Side-chain substitutions in a nanobody directed at an MPN domain

The target is an MPN domain-containing protein from Candidatus Schekmanbacteria.

Target sequence: MLEIPKKIFEEMIEHLRSEFPFEGCGVLAGKRNKVEKLIRLTNTKKSPTAYLADPFEQLNMLKEIEREQIEMLAIYHSHPNNEAYPSMEDIEKAFYNEQLYLIVSFLDKKNPVARIFSIVNREISEEKFKVF

Starting nanobody, numbered sequentially along the chain: QVQLQESGGGLVQAGGSLRLSCAKSGRGYSLLVMGWFRQAPGKEREFVAAIIWSDGSTNYADSVKGRFTILRDKGMNTAYLQMNSLEPEDTAVYYCAALAKHFVRPKTRGFWGQGTQVTVSS

The predicted pose of the binder on its target:
């Protein structure tokens, strides 16, 4: 079960809110199941329904993760006008069985909803996470 | 699974040149960016150069700008790092890195190459 510090969770929500009405994206990184760092990425699509993280920023993120000896624990993104559930495009982008996807919905802009999933062979499974 | 085949390292005198290559193979997904990092003994791995696969735009570390050139051959899924005016400070293990599609987990095999030793003697 992924464990996310409250401060990091709030920073993620604020990042995604600042990208509204477009999808925002980034990474939650840490060790084992504990998130230690938030890494914001730029959505190069500038779209409310799709994202593509900037390739150079992704490369820098991987350098950072390597240098600090932490792991990419979850990829996060927002759905400005849809529920917190993987879209068909999200499923098509899910290549790795071991990757967690955290999706934040702003259907209720004041009370965003966050859910976390694994996607294996196009099959969606909801996972649990804890904010502490 | 992505596999990276690296070649081109070795021993060279200061002022000399070497050319590294990194060929990507593996199952059916598009390449977003290829690049090199390097790690000298006792130092952290540092960025060297990268190329965006779709449009060929490049990015270089300041320490190599003007001396190193990264090139791509899209037909062979291969990147080349031409290293000119080599100095002893360029001595390191050079690691090819590839981003294919959205997000590659760092622990996924095929993201990093096995490394190629470059040694520059004075």
């Amino acid at each position: 079960m992924l464990e996310i510090p409250k401060k990091i969770f709030e920073e993620m929500i604020e990042h995604l809110r600042s990208e509204f009405p477009f999808e925002g994206c980034g990474v939650l990184a840490g060790k084992r199941n504990k998130v230690e760092k938030l890494i914001r990425l730029t959505n190069t699509k500038k779209s409310p329904t799709a994202y593509l993280a900037d390739p150079f920023e992704q490369l820098n993120m991987l350098k950072e993760i390597e240098r600090e000896q932490i792991e990419m624990l979850a990829i996060y993104h927002s759905h400005p006008n849809n529920e917190a559930y993987p879209s068909m495009e999200d499923i098509e982008k899910a290549f790795y069985n071991e990757q967690l996807y955290l999706i934040v919905s702003f259907l209720d802009k004041k009370n965003p909803v966050a859910r976390i999933f694994s996607i294996v062979n196009r099959e969606i499974s909801e996972e649990k996470f804890k904010v502490f | 699974q992505v596999q990276l085949q690296e070649s081109g390292g070795g021993l060279v005198q200061a002022g000399g040149s070497l050319r590294l290559s990194c060929a990507k193979s593996g199952r059916g997904y598009s390449l977003l960016v290829m690049g090199w990092f390097r790690q000298a003994p006792g130092k952290e791995r540092e960025f060297v150069a990268a190329i965006i696969w779709s449009d060929g735009s490049t990015n270089y570390a300041d320490s190599v700008k003007g001396r190193f050139t990264i090139l791509r051959d899209k037909g062979m899924n291969t990147a080349y790092l031409q290293m000119n005016s080599l100095e002893p400070e360029d001595t390191a293990v050079y690691y090819c890195a590839a981003l294919a599609k959205h997000f590659v987990r760092p622990k996924t095999r095929g993201f990093w190459g096995q490394g190629t030793q470059v040694t520059v003697s004075s």

All structures and effects on binding described here are computed, and none is measured in an experiment.

(1) Arg105→Ser, in the nanobody's CDR3 loop, is predicted to improve binding. The arginine rests against target Glu98, whereas serine only grazes target Met72, Asn97 and Gln99. Elsewhere, framework Phe37 moves from target Leu59 to Leu62 and Glu66, and a salt bridge between nanobody Glu44 and target Arg67 disappears. Serine contributes little contact itself, so the benefit may come from removing a long side chain that is awkward to accommodate. This mutant becomes the baseline.

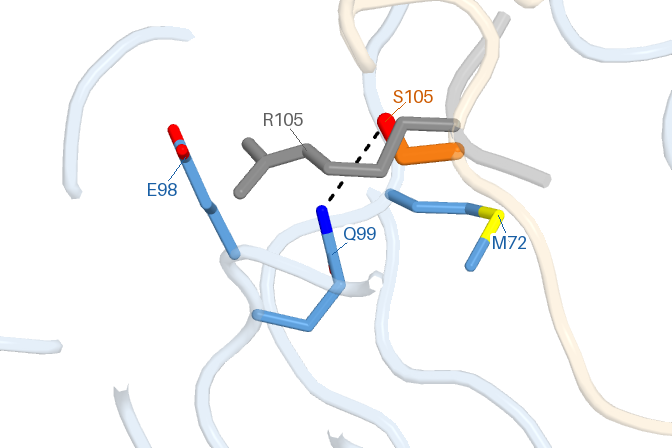
Arg105→Ser beside target Met72, Glu98 and Gln99, with the old side chain in gray, the new one in orange and target residues in blue. The close-ups each come from a single predicted structure, whose polar contacts are dashed; the text follows the consensus of the predictions, so the two can differ.

(2) With Ala50→Leu in CDR2, the nanobody is expected to be a much weaker binder. In the baseline, the alanine's methyl group lies against target Leu59, but the mutant cannot be placed reliably on the target. Leucine suits a nonpolar neighbor chemically, so the likely difficulty is a lack of room. Ala50 stays.

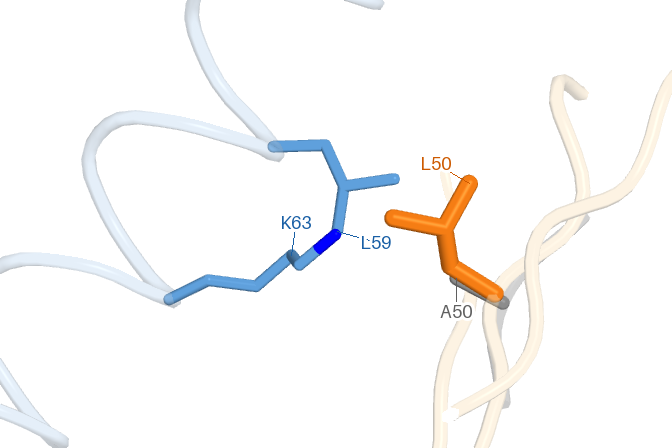
Ala50→Leu near target Leu59 and Lys63, with the mutant laid onto the earlier design's pose.

(3) Ala100→Val in CDR3 is predicted to impair binding severely. The alanine makes only a glancing contact with target Gln58, yet with valine no dependable binding arrangement emerges. So faint a contact does not explain the loss; valine may instead disturb the shape of the loop. The baseline is unchanged.

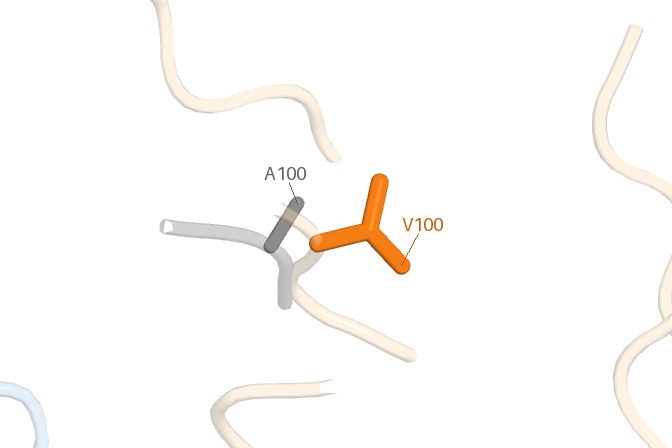
Ala100→Val laid onto the earlier design's pose, with no target residue close enough to be drawn.

(4) The CDR3 substitution Arg109→Val gives a mutant that is expected to be a stronger binder. Arginine has no lasting contact with the target, while valine settles against target Leu62, Ile65 and Met72. The nanobody shifts, bringing its Phe37 back to target Leu59 and its Ala50 and Asn59 against target Phe56. A compact hydrocarbon side chain plausibly suits this nonpolar patch better than a long, charged one. Val109 joins Ser105 in the baseline.

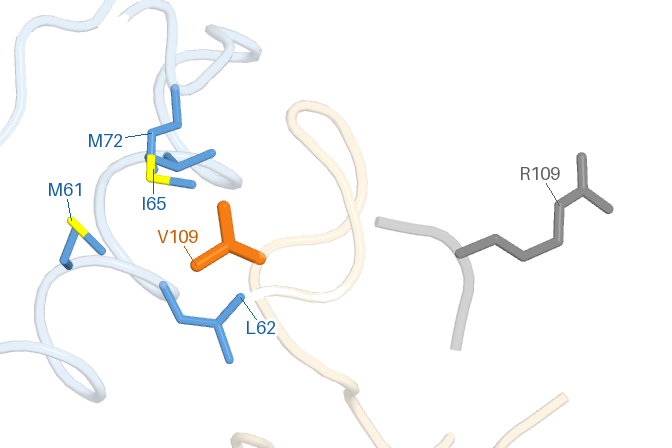
Arg109→Val with target Met61, Leu62, Ile65 and Met72, the old binder laid onto the new pose.

(5) Leu99→Phe, also in CDR3, is predicted to impair binding greatly. Both side chains meet Gln58, Leu59 and Leu62 on a target helix, but with the aromatic ring the nanobody sits differently. Its Phe37 and Phe47 gain contacts, while its Val33, Ala50 and Phe103 part from target Leu59, Phe56 and Met72, respectively. The ring appears too bulky to fit without displacing its neighbors, and it is not retained.

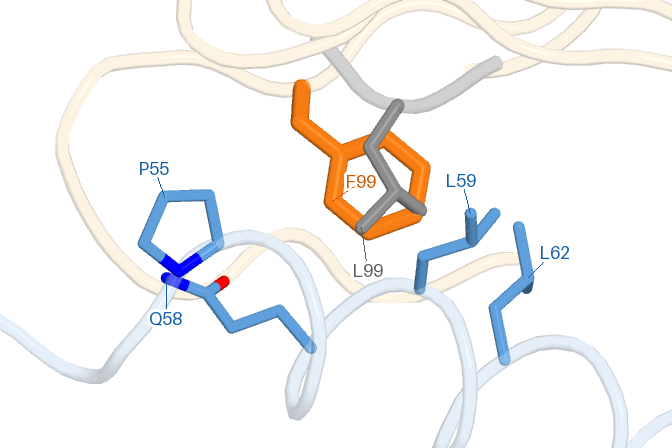
Leu99→Phe with target Pro55, Gln58, Leu59 and Leu62.

(6) A much weaker binder is expected from Val33→Thr in CDR1. The valine nestles against target Pro55, Phe56 and Leu59, whereas the mutant's position on the target is uncertain. Threonine has nearly the same shape but carries a hydroxyl in place of a methyl group. This points to polarity as the problem, since a hydroxyl among these nonpolar side chains would give up water with little in return. The baseline keeps valine.

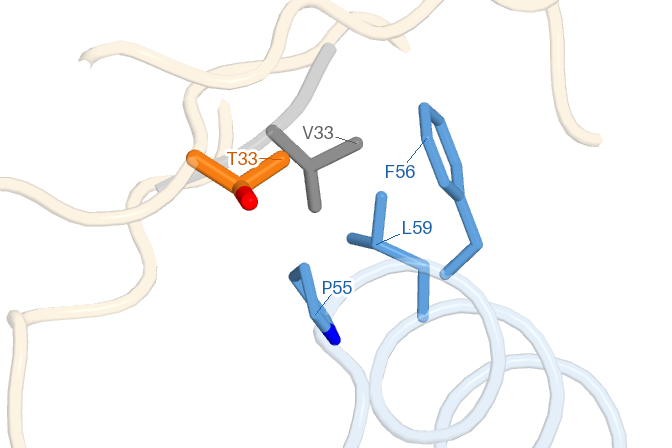
Val33→Thr with target Pro55, Phe56 and Leu59.

(7) Together, Val33→Ser and Phe103→Arg are predicted to impair binding drastically. In the baseline, Val33 covers the target's Pro55, Phe56 and Leu59 patch, and the CDR3 Phe103 ring lies among target Gln58, Met61, Met72 and Ile75. The double mutant yields no convincing complex. Each substitution brings a polar or charged group to a largely nonpolar site, but their effects cannot be separated, and mutant 6 suggests that the change at 33 could suffice. Neither is kept.

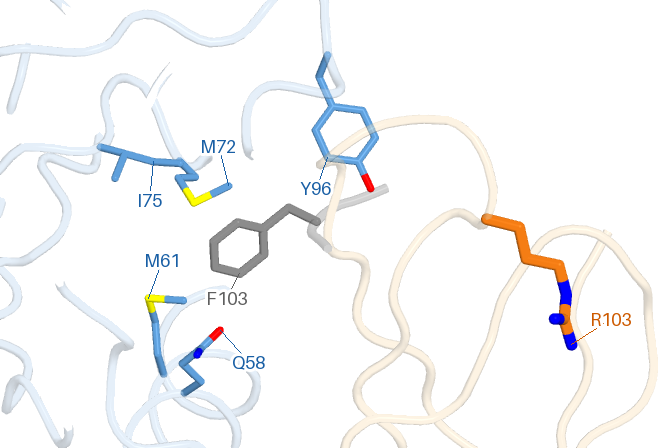
Phe103→Arg near target Gln58, Met61, Met72, Ile75 and Tyr96, with the mutant laid onto the earlier design's pose.

(8) Leu99→Ile is predicted to improve binding. Isoleucine touches the same target residues as leucine, Gln58, Leu59 and Leu62, so the partners alone do not account for the gain. Branching closer to the backbone may fit the helix more snugly or steady the loop, without the added bulk of phenylalanine. Ile99 is carried into the baseline.

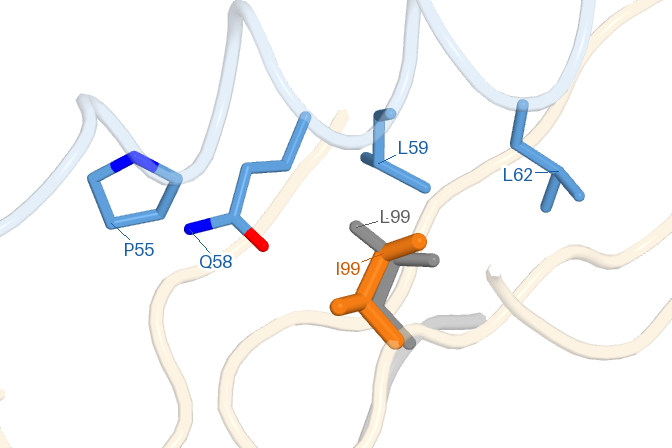
Leu99→Ile with target Pro55, Gln58, Leu59 and Leu62.

(9) Carrying both Ala100→Pro and Val104→Gly in CDR3, the next mutant is expected to be a stronger binder. Neither alanine nor proline at 100 holds a contact with the target. Valine at 104 leans on target Tyr96, which glycine only brushes, and nanobody Pro106 now reaches that tyrosine. Proline restricts a backbone while glycine permits unusual turns, so the pair may help the loop adopt a favorable shape. Neither can be credited alone, and both enter the baseline.

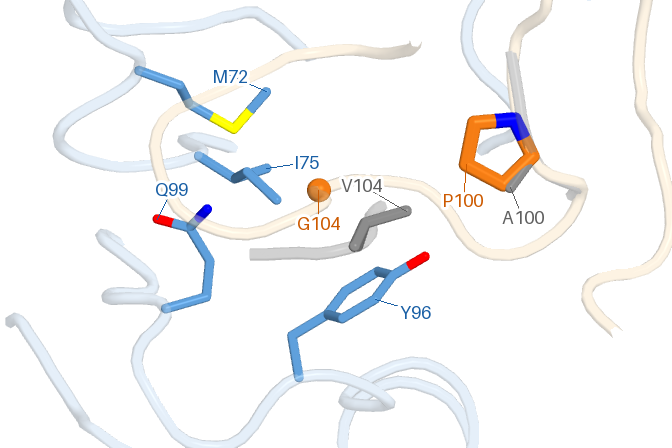
Val104→Gly and Ala100→Pro with target Met72, Ile75, Tyr96 and Gln99, the old binder laid onto the new pose.

(10) The mutant bearing Gly110→Ser in CDR3 is expected to be a weaker binder. Glycine skims target Leu62, and serine presses against it. Nanobody Phe37 slides from target Leu59 toward Leu62 and Glu66, while nanobody Tyr29 loses target Phe95 and Ala50 loses target Phe56. Even a small side chain here may nudge the nanobody away from these aromatic partners. Gly110 remains.

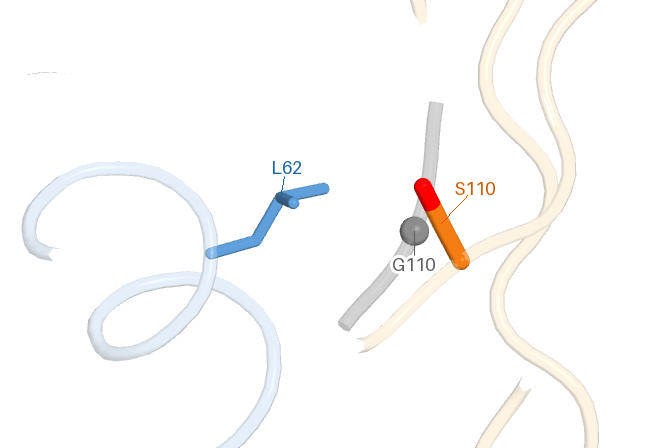
Gly110→Ser beside target Leu62.

(11) Ala97→Ile, at the start of CDR3, is predicted to impair binding. Alanine lightly touches target Leu59 and Leu62, and isoleucine makes firmer contact with Leu62. Nanobody Leu32 gains target Gln58, but Phe37 slides as in mutant 10, and Tyr29 and Ala50 again lose their aromatic partners. The extra bulk seems to cost more across the interface than it earns locally, and the baseline stands.

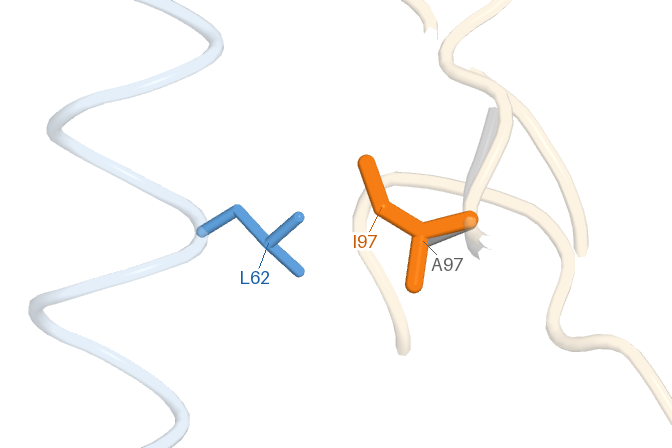
Ala97→Ile beside target Leu62, with the old binder laid onto the new pose.

(12) Combining Tyr29→Leu in CDR1 with Ala97→Met is expected to produce a far weaker binder. Leucine keeps the tyrosine's contact with target Phe95 and adds Tyr96, while methionine, like alanine, only skims target Leu59 and Leu62. Framework Phe37 and Phe47 gain contacts, but nanobody Ala50, His102 and Trp112 separate from target Phe56, Phe95 and Lys63, respectively. Crowding at 97 would agree with mutant 11, although removal of the tyrosine ring may also matter. Both substitutions are dropped.

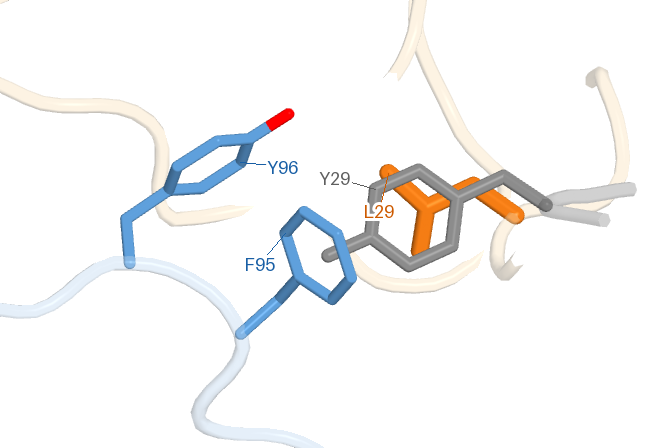
Tyr29→Leu with target Phe95 and Tyr96, the old binder laid onto the new pose.

(13) Asn59→Tyr in CDR2 is predicted to impair binding. Tyrosine, like asparagine, lies against target Phe56, and nanobody Phe47 now joins it there, but nanobody Ala50 and Ile52 both lose that ring. Although aromatic side chains often pair well, this one apparently disrupts an existing fit around the phenylalanine. The baseline retains Asn59.

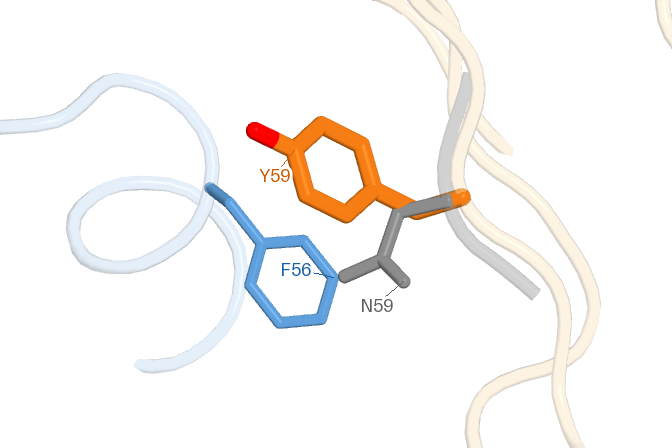
Asn59→Tyr beside target Phe56.

(14) Ser105→Trp is predicted to impair binding sharply. Serine makes only faint contact with target Met72, Tyr96 and Gln99, whereas tryptophan lies against Met61, Met72 and Tyr96 and forms a backbone hydrogen bond with Gln99. Nanobody Phe103 gains target Val27, but Val109 loses target Met61. The richer local contacts do not explain the outcome. Taken with mutant 1, it suggests that a large side chain here strains or crowds the loop. Serine stays.

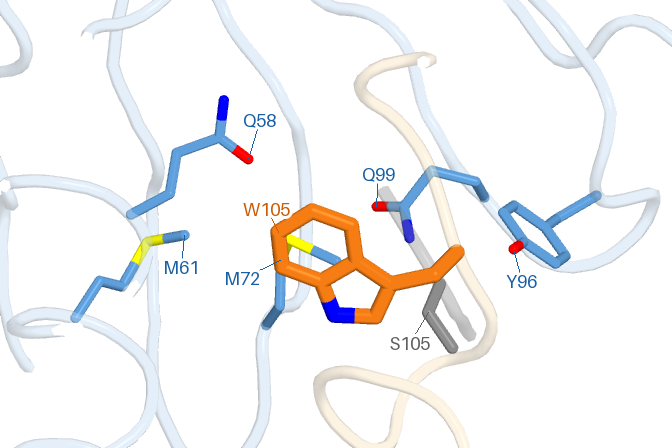
Ser105→Trp with target Gln58, Met61, Met72, Tyr96 and Gln99.

(15) With Val109→Trp, the nanobody is expected to be a far weaker binder. In the current baseline the valine sits against target Met61 and Leu62, and the mutant has no well-defined placement. The indole ring is probably too large for the space beside the helix. Since valine also outperforms arginine, the site seems to call for a side chain that is both nonpolar and compact. Val109 is kept.

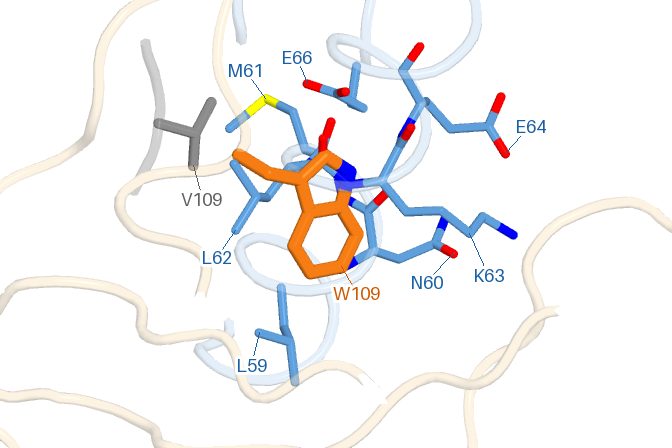
Val109→Trp near target Leu59, Met61, Leu62, Lys63 and Glu66, with the mutant laid onto the earlier design's pose.

(16) The CDR3 pair Ala98→Thr and Pro100→Tyr is predicted to impair binding heavily. Ala98 just reaches target Leu62 and Pro100 has no persistent target contact, yet the mutant cannot be positioned with confidence. As with Ala100→Val, an altered loop shape is a plausible cause, though either substitution could be responsible. The baseline takes neither.

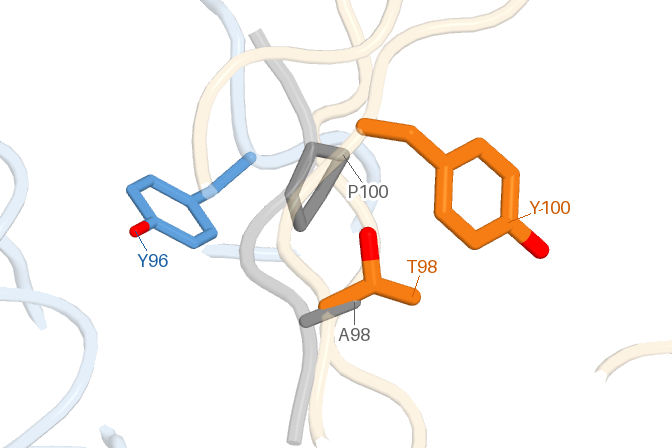
Ala98→Thr and Pro100→Tyr, shown with target Tyr96.

(17) Ile52→Val in CDR2 is predicted to leave binding about the same. Valine preserves the isoleucine's contacts with target Pro55 and Phe56, which suggests that the extra carbon contributes little. With no clear gain, the baseline keeps Ile52.

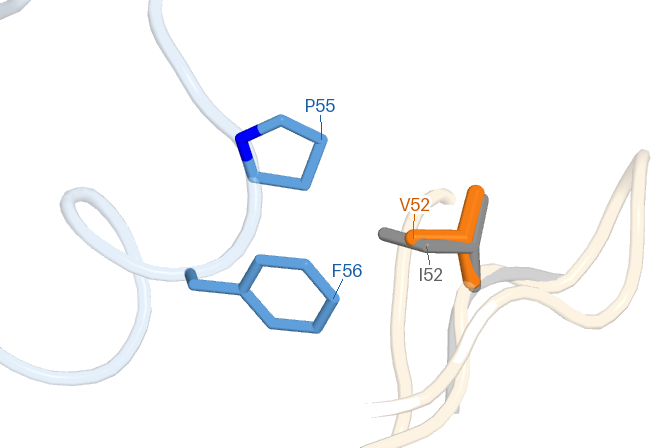
Ile52→Val with target Pro55 and Phe56.

The best design overall is mutant 9, which carries Leu99→Ile, Ala100→Pro, Val104→Gly, Arg105→Ser and Arg109→Val, all in CDR3. Its interface is modelled with confidence, and it is expected to be a much stronger binder than the starting nanobody.

Final sequence: QVQLQESGGGLVQAGGSLRLSCAKSGRGYSLLVMGWFRQAPGKEREFVAAIIWSDGSTNYADSVKGRFTILRDKGMNTAYLQMNSLEPEDTAVYYCAAIPKHFGSPKTVGFWGQGTQVTVSS

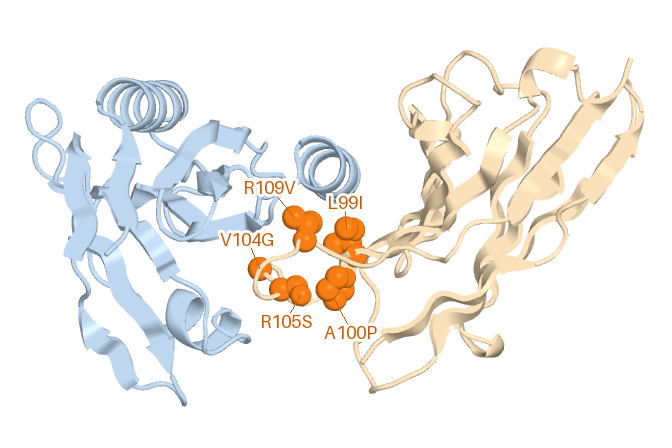
The whole final complex, with the target in pale blue, the nanobody in pale orange and the side chains that differ from the start as orange spheres.

The predictions favor a binder that fits closely against the target's largely nonpolar helical face. Nanobody Ile99 meets target Gln58, Leu59 and Leu62, and Val109 meets target Met61 and Leu62; both positions do best with branched aliphatic side chains. Around target Pro55 and Phe56, the preferred nanobody residues are nonpolar Val33, small Ala50, isoleucine or valine at 52, and asparagine over tyrosine at 59. The ring of nanobody Phe103 lies among target Gln58, Met61, Met72 and Ile75, although its contribution is not tested alone.

Framework Phe37 and Trp112 extend the contact along the target helix from Leu59 to Glu66. On the target's loop, Phe95 meets nanobody Tyr29 and His102, while Tyr96 and Glu98 meet nanobody Pro106. Nanobody Lys107 supplies a salt bridge to target Glu71. Within CDR3, the predictions favor small residues at 97, 105 and 110, and the pairing of Pro100 with Gly104.

They disfavor a polar side chain at nanobody position 33, large aromatic rings at 99, 105 and 109, and added bulk at 50, 97 and 110. On this surface, a new local contact appears worthwhile only when the rest of the nanobody can stay well seated.